The target was a type II toxin-antitoxin system HicB family antitoxin from a Chloroflexota bacterium.

Target sequence: MNPQHYSMLIQWDDEDNIYIVSIPELKLKTHGKTYDEAVKNALEVIELWLEVATSDGRPIPPPQKYVA

Starting nanobody, numbered sequentially along the chain: DVQLVESGGGVVQPGGSLRLSCVASGYTFFINYMGWYRQAPGKEREKVAHIFSNGYTSYADSAKGRFTISRDESKNTVYLQMNSLRPEDTAAYYCRADTVLYGEGYWGQGTLVTVSS

In silico complex, binder last:
């Protein structure tokens, strides 16, 4: 699986004054102080999740495809 | 799963200090943030402070300037240094770990802080 093919939604969180990035296909989230940091952290979390899921023999949801 | 154990609560006079500790164990490398919440009798549980996995900290307005959240080198223990305590800080204090998984969070059992003369 290519981590860069998973969807990302980046939202501002007023409570913590930080960006929250969500990856809906994998039901993951992380954070960043900037958009660039949020994307970088999300890719790291996806990679870690894929490694753990593979090791545990868990099914891996595929990335969503863009549909026009 | 993640288990959280708080300690350090007690009774102190107004203006005093306490240091709370929260030890995390189990499956801790997916933690997004750890933090402290509090609940006074008859009130809703409210955020006090968060410390994110990248080291960023965030505080509720009521805690700014008086409380400091920090983490040990292992990243398994989180502290809340509470200074200049006031009677309105009286509450049960709960440690929380938020994970990178949707809807997955863990709570400690709570430690009681009482500020009274």
């Amino acid at each position: 699986m290519n981590p860069q093919h998973y969807s990302m939604l980046i939202q501002w969180d007023d409570e913590d004054n930080i960006y929250i990035v969500s990856i809906p296909e994998l039901k993951l989230k992380t954070h960043g102080k900037t958009y660039d940091e949020a994307v970088k952290n999300a890719l790291e979390v996806i990679e870690l999740w894929l490694e753990v899921a593979t090791s545990d023999g868990r099914p891996i949801p595929p990335p969503q495809k863009y549909v026009a | 799963d993640v288990q959280l154990v708080e300690s350090g609560g007690g009774v102190v006079q107004p203006g005093g200090s306490l240091r709370l500790s929260c030890v995390a164990s189990g499956y801790t490398f997916f933690i997004n943030y750890m933090g402290w919440y509090r609940q006074a009798p008859g009130k809703e549980r409210e955020k006090v402070a968060h410390i994110f996995s990248n080291g960023y900290t965030s505080y509720a307005d009521s805690a700014k300037g008086r409380f400091t959240i920090s983490r040990d080198e292992s990243k398994n223990t989180v502290y809340l240094q509470m200074n200049s305590l006031r009677p309105e800080d009286t509450a049960a204090y709960y440690c929380r770990a938020d994970t990178v998984l949707y809807g997955e969070g863990y709570w400690g059992q709570g430690t009681l802080v009482t500020v009274s003369s």

All structures and binding outcomes described here came from computation, not from experiment.

The first design carried F30->Y in CDR1 and was predicted to be strongly deleterious. In the starting nanobody, F30 lay against the target's helical residues L48, W49 and V52, whereas the tyrosine variant could not be placed with confidence. The two side chains differ only by a hydroxyl, which suggested that this hydrophobic patch had no room or no partner for a polar tip.

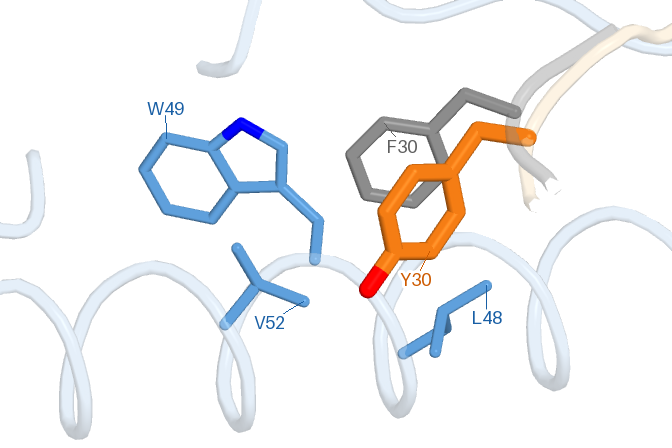
F30->Y laid onto the earlier pose, with the old side chain in gray, the new one in orange and target L48, W49 and V52 in blue. The close-ups each come from a single predicted structure, whose polar contacts are dashed; the text counts only contacts that most of the models share.

The CDR2 swap Y56->E was far inferior by the score. Y56 had hydrogen-bonded to the backbone of target D16 and N17 and rested on target I18 and K33; with glutamate, no reliable binding mode emerged. Repulsion was a plausible cause, since the swap brought a negative charge toward the target's acidic E15 and D16.

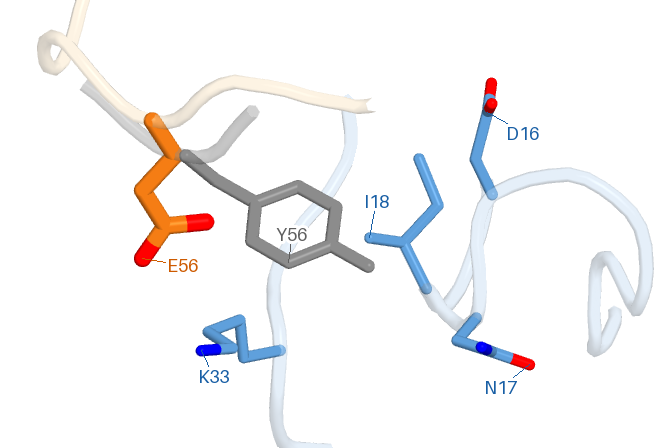
Y56->E beside target D16, N17, I18 and K33.

In CDR3, D98->G was predicted to be highly deleterious, leaving the starting nanobody as the current lead. D98 had formed a salt bridge with target K29, and the glycine design had no dependable pose. The missing charge may have mattered, but glycine could equally have loosened the loop whose next residues paired with a target strand.

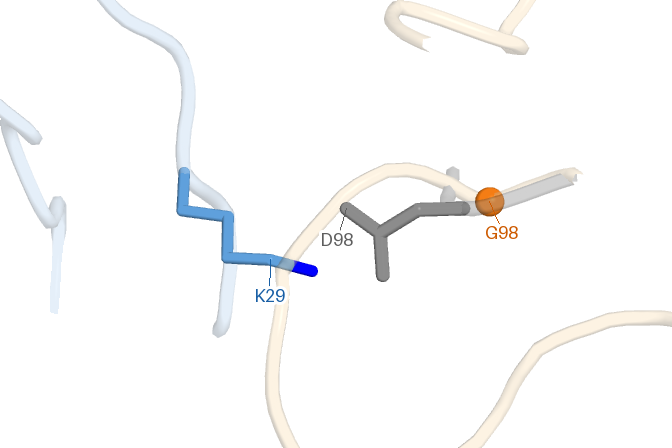
D98->G superimposed on the earlier pose, with target K29.

Y102->W, further along CDR3, was superior by the score and became the current lead. Like tyrosine, tryptophan packed against target S22, K27, L28 and K29 and made a main-chain hydrogen bond with target K27. It also reached P24 and bonded to the backbone of L28. The larger indole, with its NH donor, appeared to cover this surface more fully without disturbing the backbone pairing.

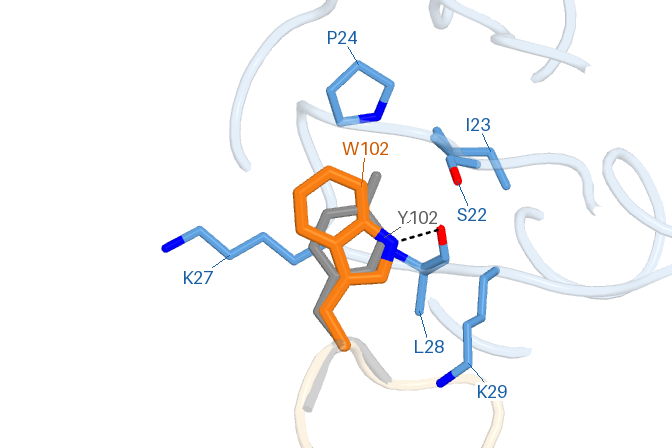
Y102->W among target S22, I23, P24, K27, L28 and K29.

On that background, the CDR1 swap Y33->K was predicted to be strongly beneficial and was carried forward. The tyrosine had made no consistent target contact, whereas lysine formed a salt bridge with target D16, probably the main source of the gain. Elsewhere, binder N32 gained a hydrogen bond to target T30, and binder L101 packed against target L28. The bridge from binder D98 to target K29 disappeared, so it was evidently dispensable in this setting.

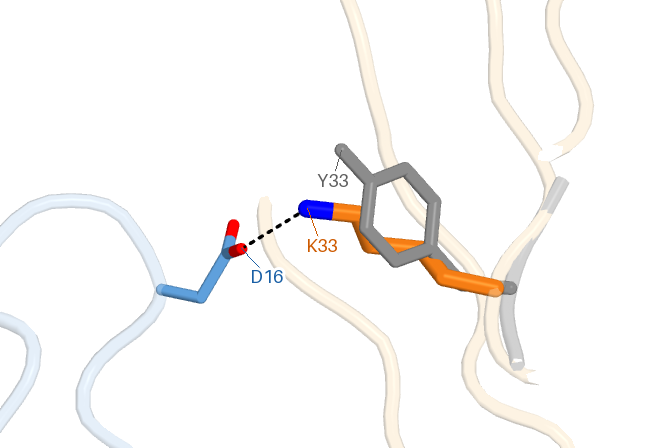
Y33->K next to target D16.

The design with S58->W in CDR2 was markedly inferior to the current lead by the score. Serine had lain against target D16 and hydrogen-bonded both to it and to the backbone of target E15. Tryptophan lost the bond to D16, and its bulk seemed to displace neighbors: binder F52 left D16, while binder K47 exchanged its packing and backbone bond at E15 for a salt bridge. A new hydrogen bond from binder Y27 to target D56 did not compensate.

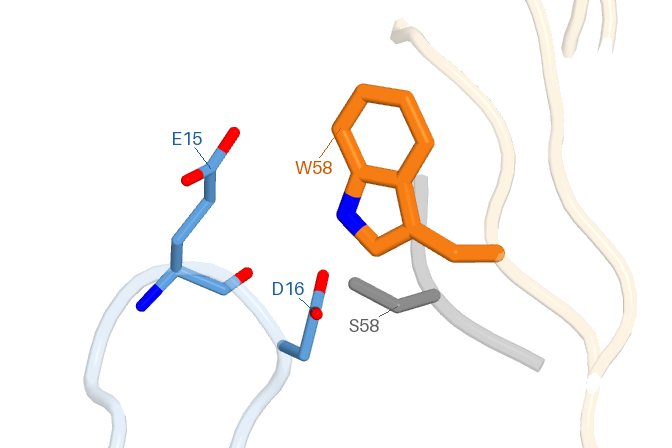
S58->W with target E15 and D16.

A severely deleterious effect was predicted for F52->A, also in CDR2. The phenyl ring had spanned target D16, I18 and H31, and the alanine design could not be positioned reliably. A methyl group presumably left too much of the space between these residues unfilled.

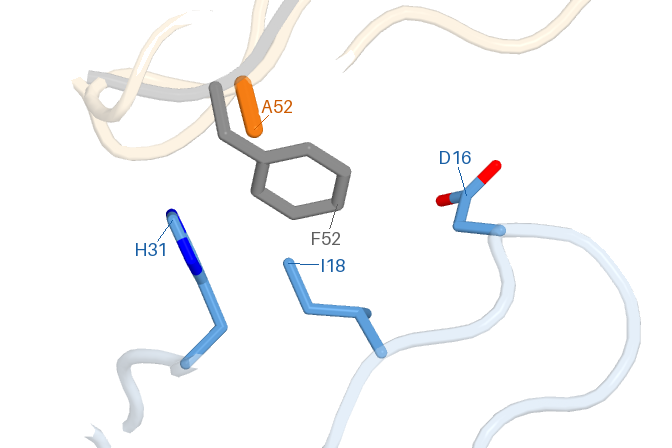
F52->A facing target D16, I18 and H31.

S58->R was inferior by the score. Despite its charge, arginine made no salt bridge with target D16; it bonded to the backbone of E15 and D16 and lay along D16 and N17. Serine's bond to the D16 side chain was gone, binder H50 no longer packed there, and binder K47 again switched to a salt bridge with E15. A complementary charge apparently could not substitute for a close fit.

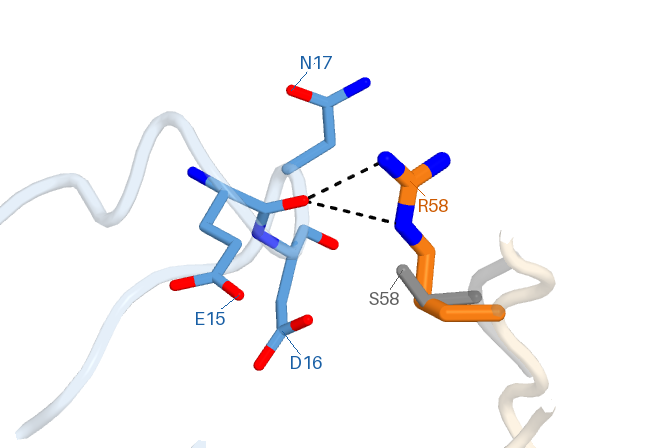
S58->R alongside target E15, D16 and N17.

The CDR1 swap Y27->W was predicted to be neutral and was not retained. Tyrosine had only grazed target V52, and tryptophan found no lasting contact. At this peripheral position, a larger ring seemed to have little to gain or disrupt.

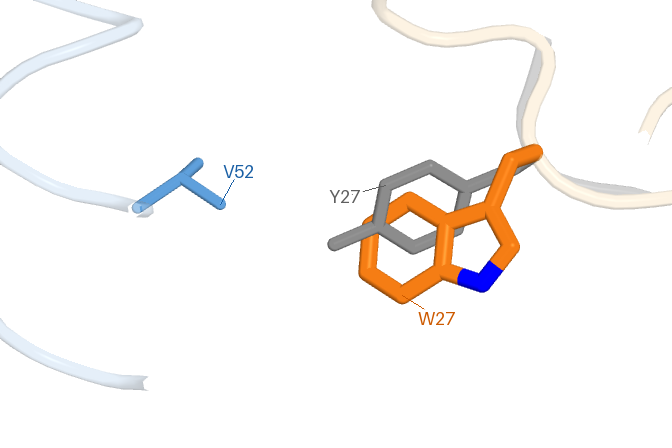
Y27->W near target V52.

With V100->W in CDR3, the design was inferior to the current lead by the score. Tryptophan preserved valine's main-chain bond with target K29 and its packing on target V45, and extended to target L48. However, binder F30 lost its own contact with L48, and binder L101 came away from target L28. The ring may simply have competed for a surface that was already occupied.

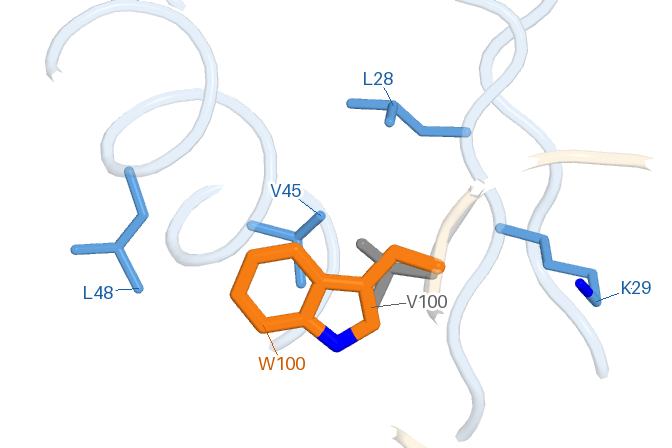
V100->W with target L28, K29, V45 and L48.

The prediction for N32->T in CDR1 was neutral, and the current lead kept asparagine. N32 had hydrogen-bonded to target T30 and H31, whereas threonine only brushed these residues and target K29. Packing between binder L101 and target L28 also lapsed. The two hydrogen bonds thus appeared to contribute little net benefit, perhaps because water could satisfy the same groups.

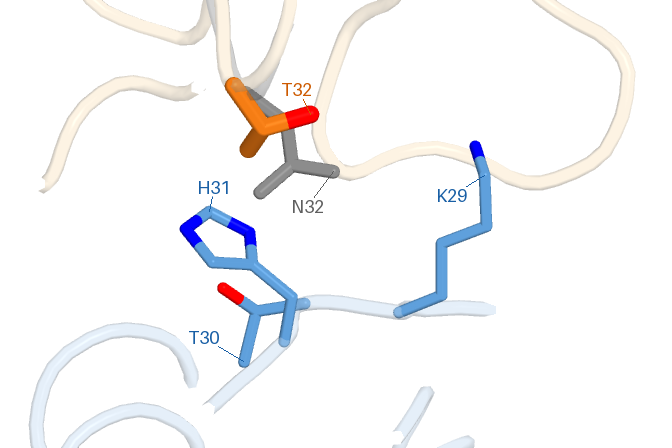
N32->T beside target K29, T30 and H31.

S58->Y was predicted to be strongly deleterious. In place of serine's hydrogen bonds, tyrosine made only glancing contact with target E15 and D16. The changes extended to CDR1, where F29 lost target L48 and N32 lost its bonds to target T30 and H31. A hydroxyl carried on a long aromatic side chain probably could not sit where serine's had.

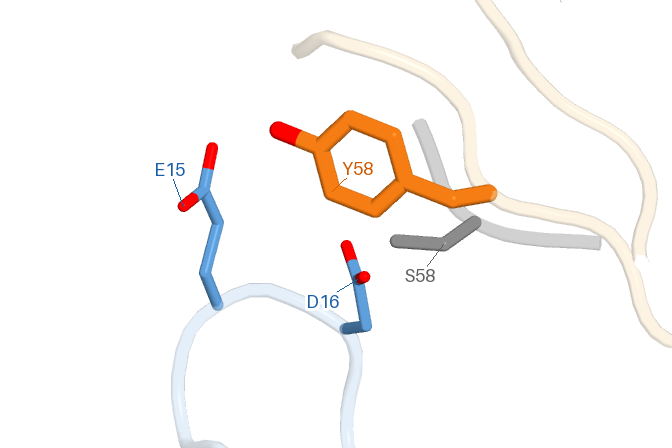
S58->Y next to target E15 and D16.

By the score, S58->M was also far inferior. Methionine still lay against target D16 but made neither of serine's hydrogen bonds. Binder K47 lost its bond to the target E15 backbone, and binder H50 its packing on D16. Together with the aromatic and basic swaps, this implied that the position needed a small hydrogen-bond donor.

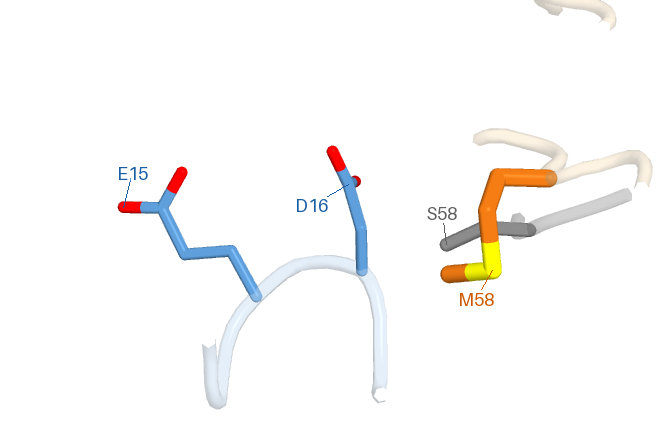
S58->M shown with target E15 and D16.

The CDR3 swap W102->D was predicted to be deleterious. Aspartate kept the main-chain bond with target K27 and formed a salt bridge with target K29, but gave up all of tryptophan's packing and its bond to the L28 backbone. Binder N32 traded its bonds to target T30 and H31 for one to the K29 backbone, and binder L101 lost L28. Broad surface coverage seemed worth more here than an ion pair.

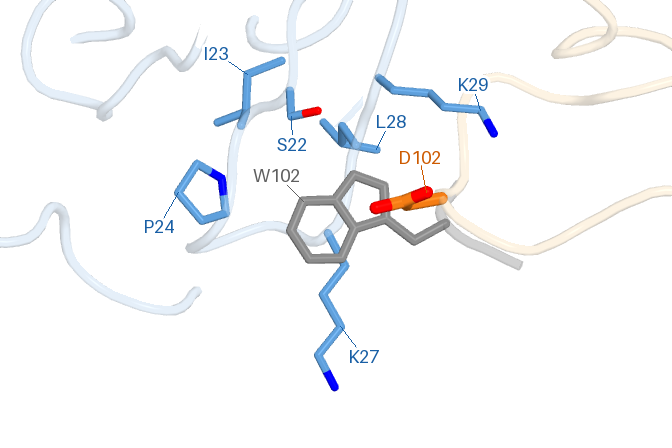
W102->D among target S22, I23, P24, K27, L28 and K29.

N54->S in CDR2 was superior by the score and joined the swaps in the current lead. Serine retained asparagine's hydrogen bond and packing with target H31 while dropping a bond to target E37. The contacts alone did not explain the improvement, although a shorter side chain may have fitted more easily beside the histidine.

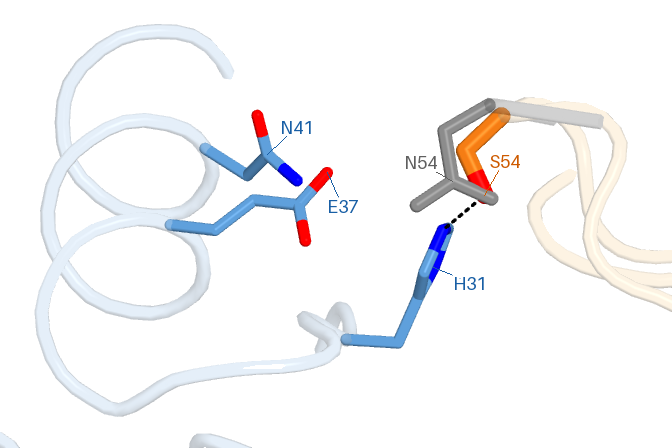
N54->S with target H31, E37 and N41.

Against this new lead, F29->P in CDR1 was predicted to be neutral and was not adopted. Phenylalanine had rested on target L48 and V52, whereas proline scarcely reached L48. Either that packing added little, or proline's rigidity offset its loss.

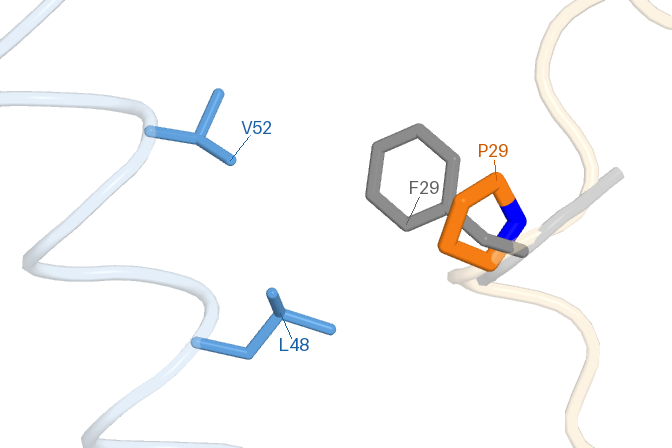
F29->P facing target L48 and V52.

The design carrying N32->G was inferior by the score. Glycine lost the hydrogen bonds to target T30 and H31 and kept only a faint contact with H31, although binder F29 gained packing on target W49. Because threonine had shed the same bonds without penalty, added loop flexibility or the absence of any side chain was the likelier cause.

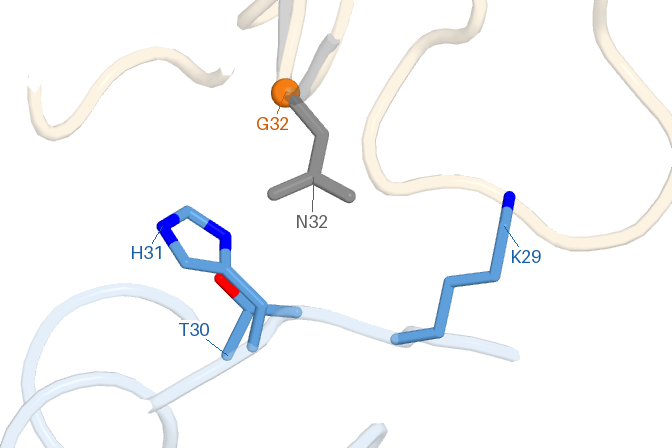
N32->G near target K29, T30 and H31.

Y56->S was predicted to be neutral, so the current lead stood. Serine gave up tyrosine's bonds to the backbone of target D16 and N17 and only skimmed target I18 and K33, while binder F52 gained contact with target I20. This tolerance supported the inference that glutamate had fared badly through its charge more than through loss of the ring.

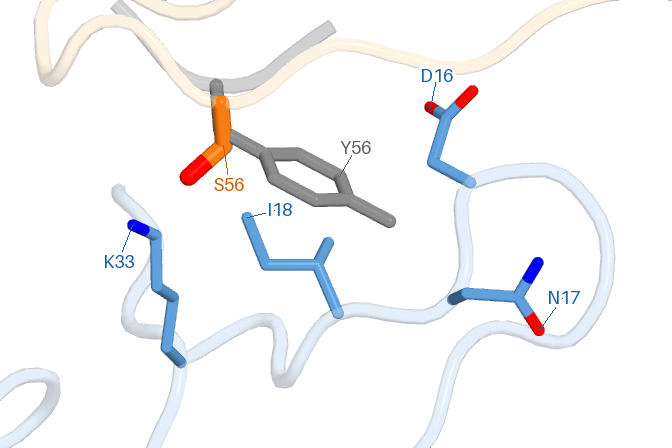
Y56->S beside target D16, N17, I18 and K33.

The best design overall combined Y33->K + N54->S + Y102->W. It was far superior to the starting nanobody by the score, and its interface was predicted with confidence.

Final sequence: DVQLVESGGGVVQPGGSLRLSCVASGYTFFINKMGWYRQAPGKEREKVAHIFSSGYTSYADSAKGRFTISRDESKNTVYLQMNSLRPEDTAAYYCRADTVLWGEGYWGQGTLVTVSS

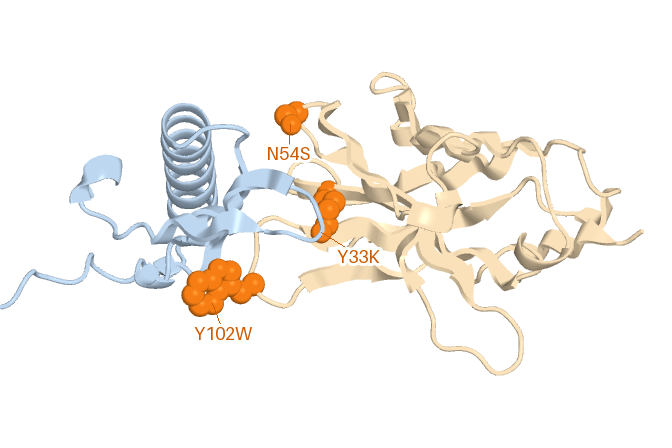
The whole final complex, with the target in pale blue, the binder in pale orange and the side chains that differ from the start as orange spheres.

Taken together, the predictions favored a binder that surrounded target D16 with positive charges and hydrogen-bond donors, supplied by the nanobody's K33, K47, H50 and S58. Beside this cluster, they favored an aromatic ring at binder position 52, spanning target D16, I18 and H31, and a small polar serine at position 54. In CDR3, the preferred arrangement had residues 99 to 102 bonding through their backbone to the target's K27 to K29 strand, with a compact valine at 100 and a broad tryptophan at 102. On the hydrophobic target helix, binder F30 was preferred to its more polar counterpart.

The predictions argued against larger residues at binder position 58, acidic ones at 56 or 102, glycine at 32 or 98, a ring hydroxyl at 30, truncation at 52 and extra bulk at 100. Positions 27, 29, 32 and 56 each tolerated a swap without benefiting from it. Added contacts were favored mainly where they left the neighboring packing intact.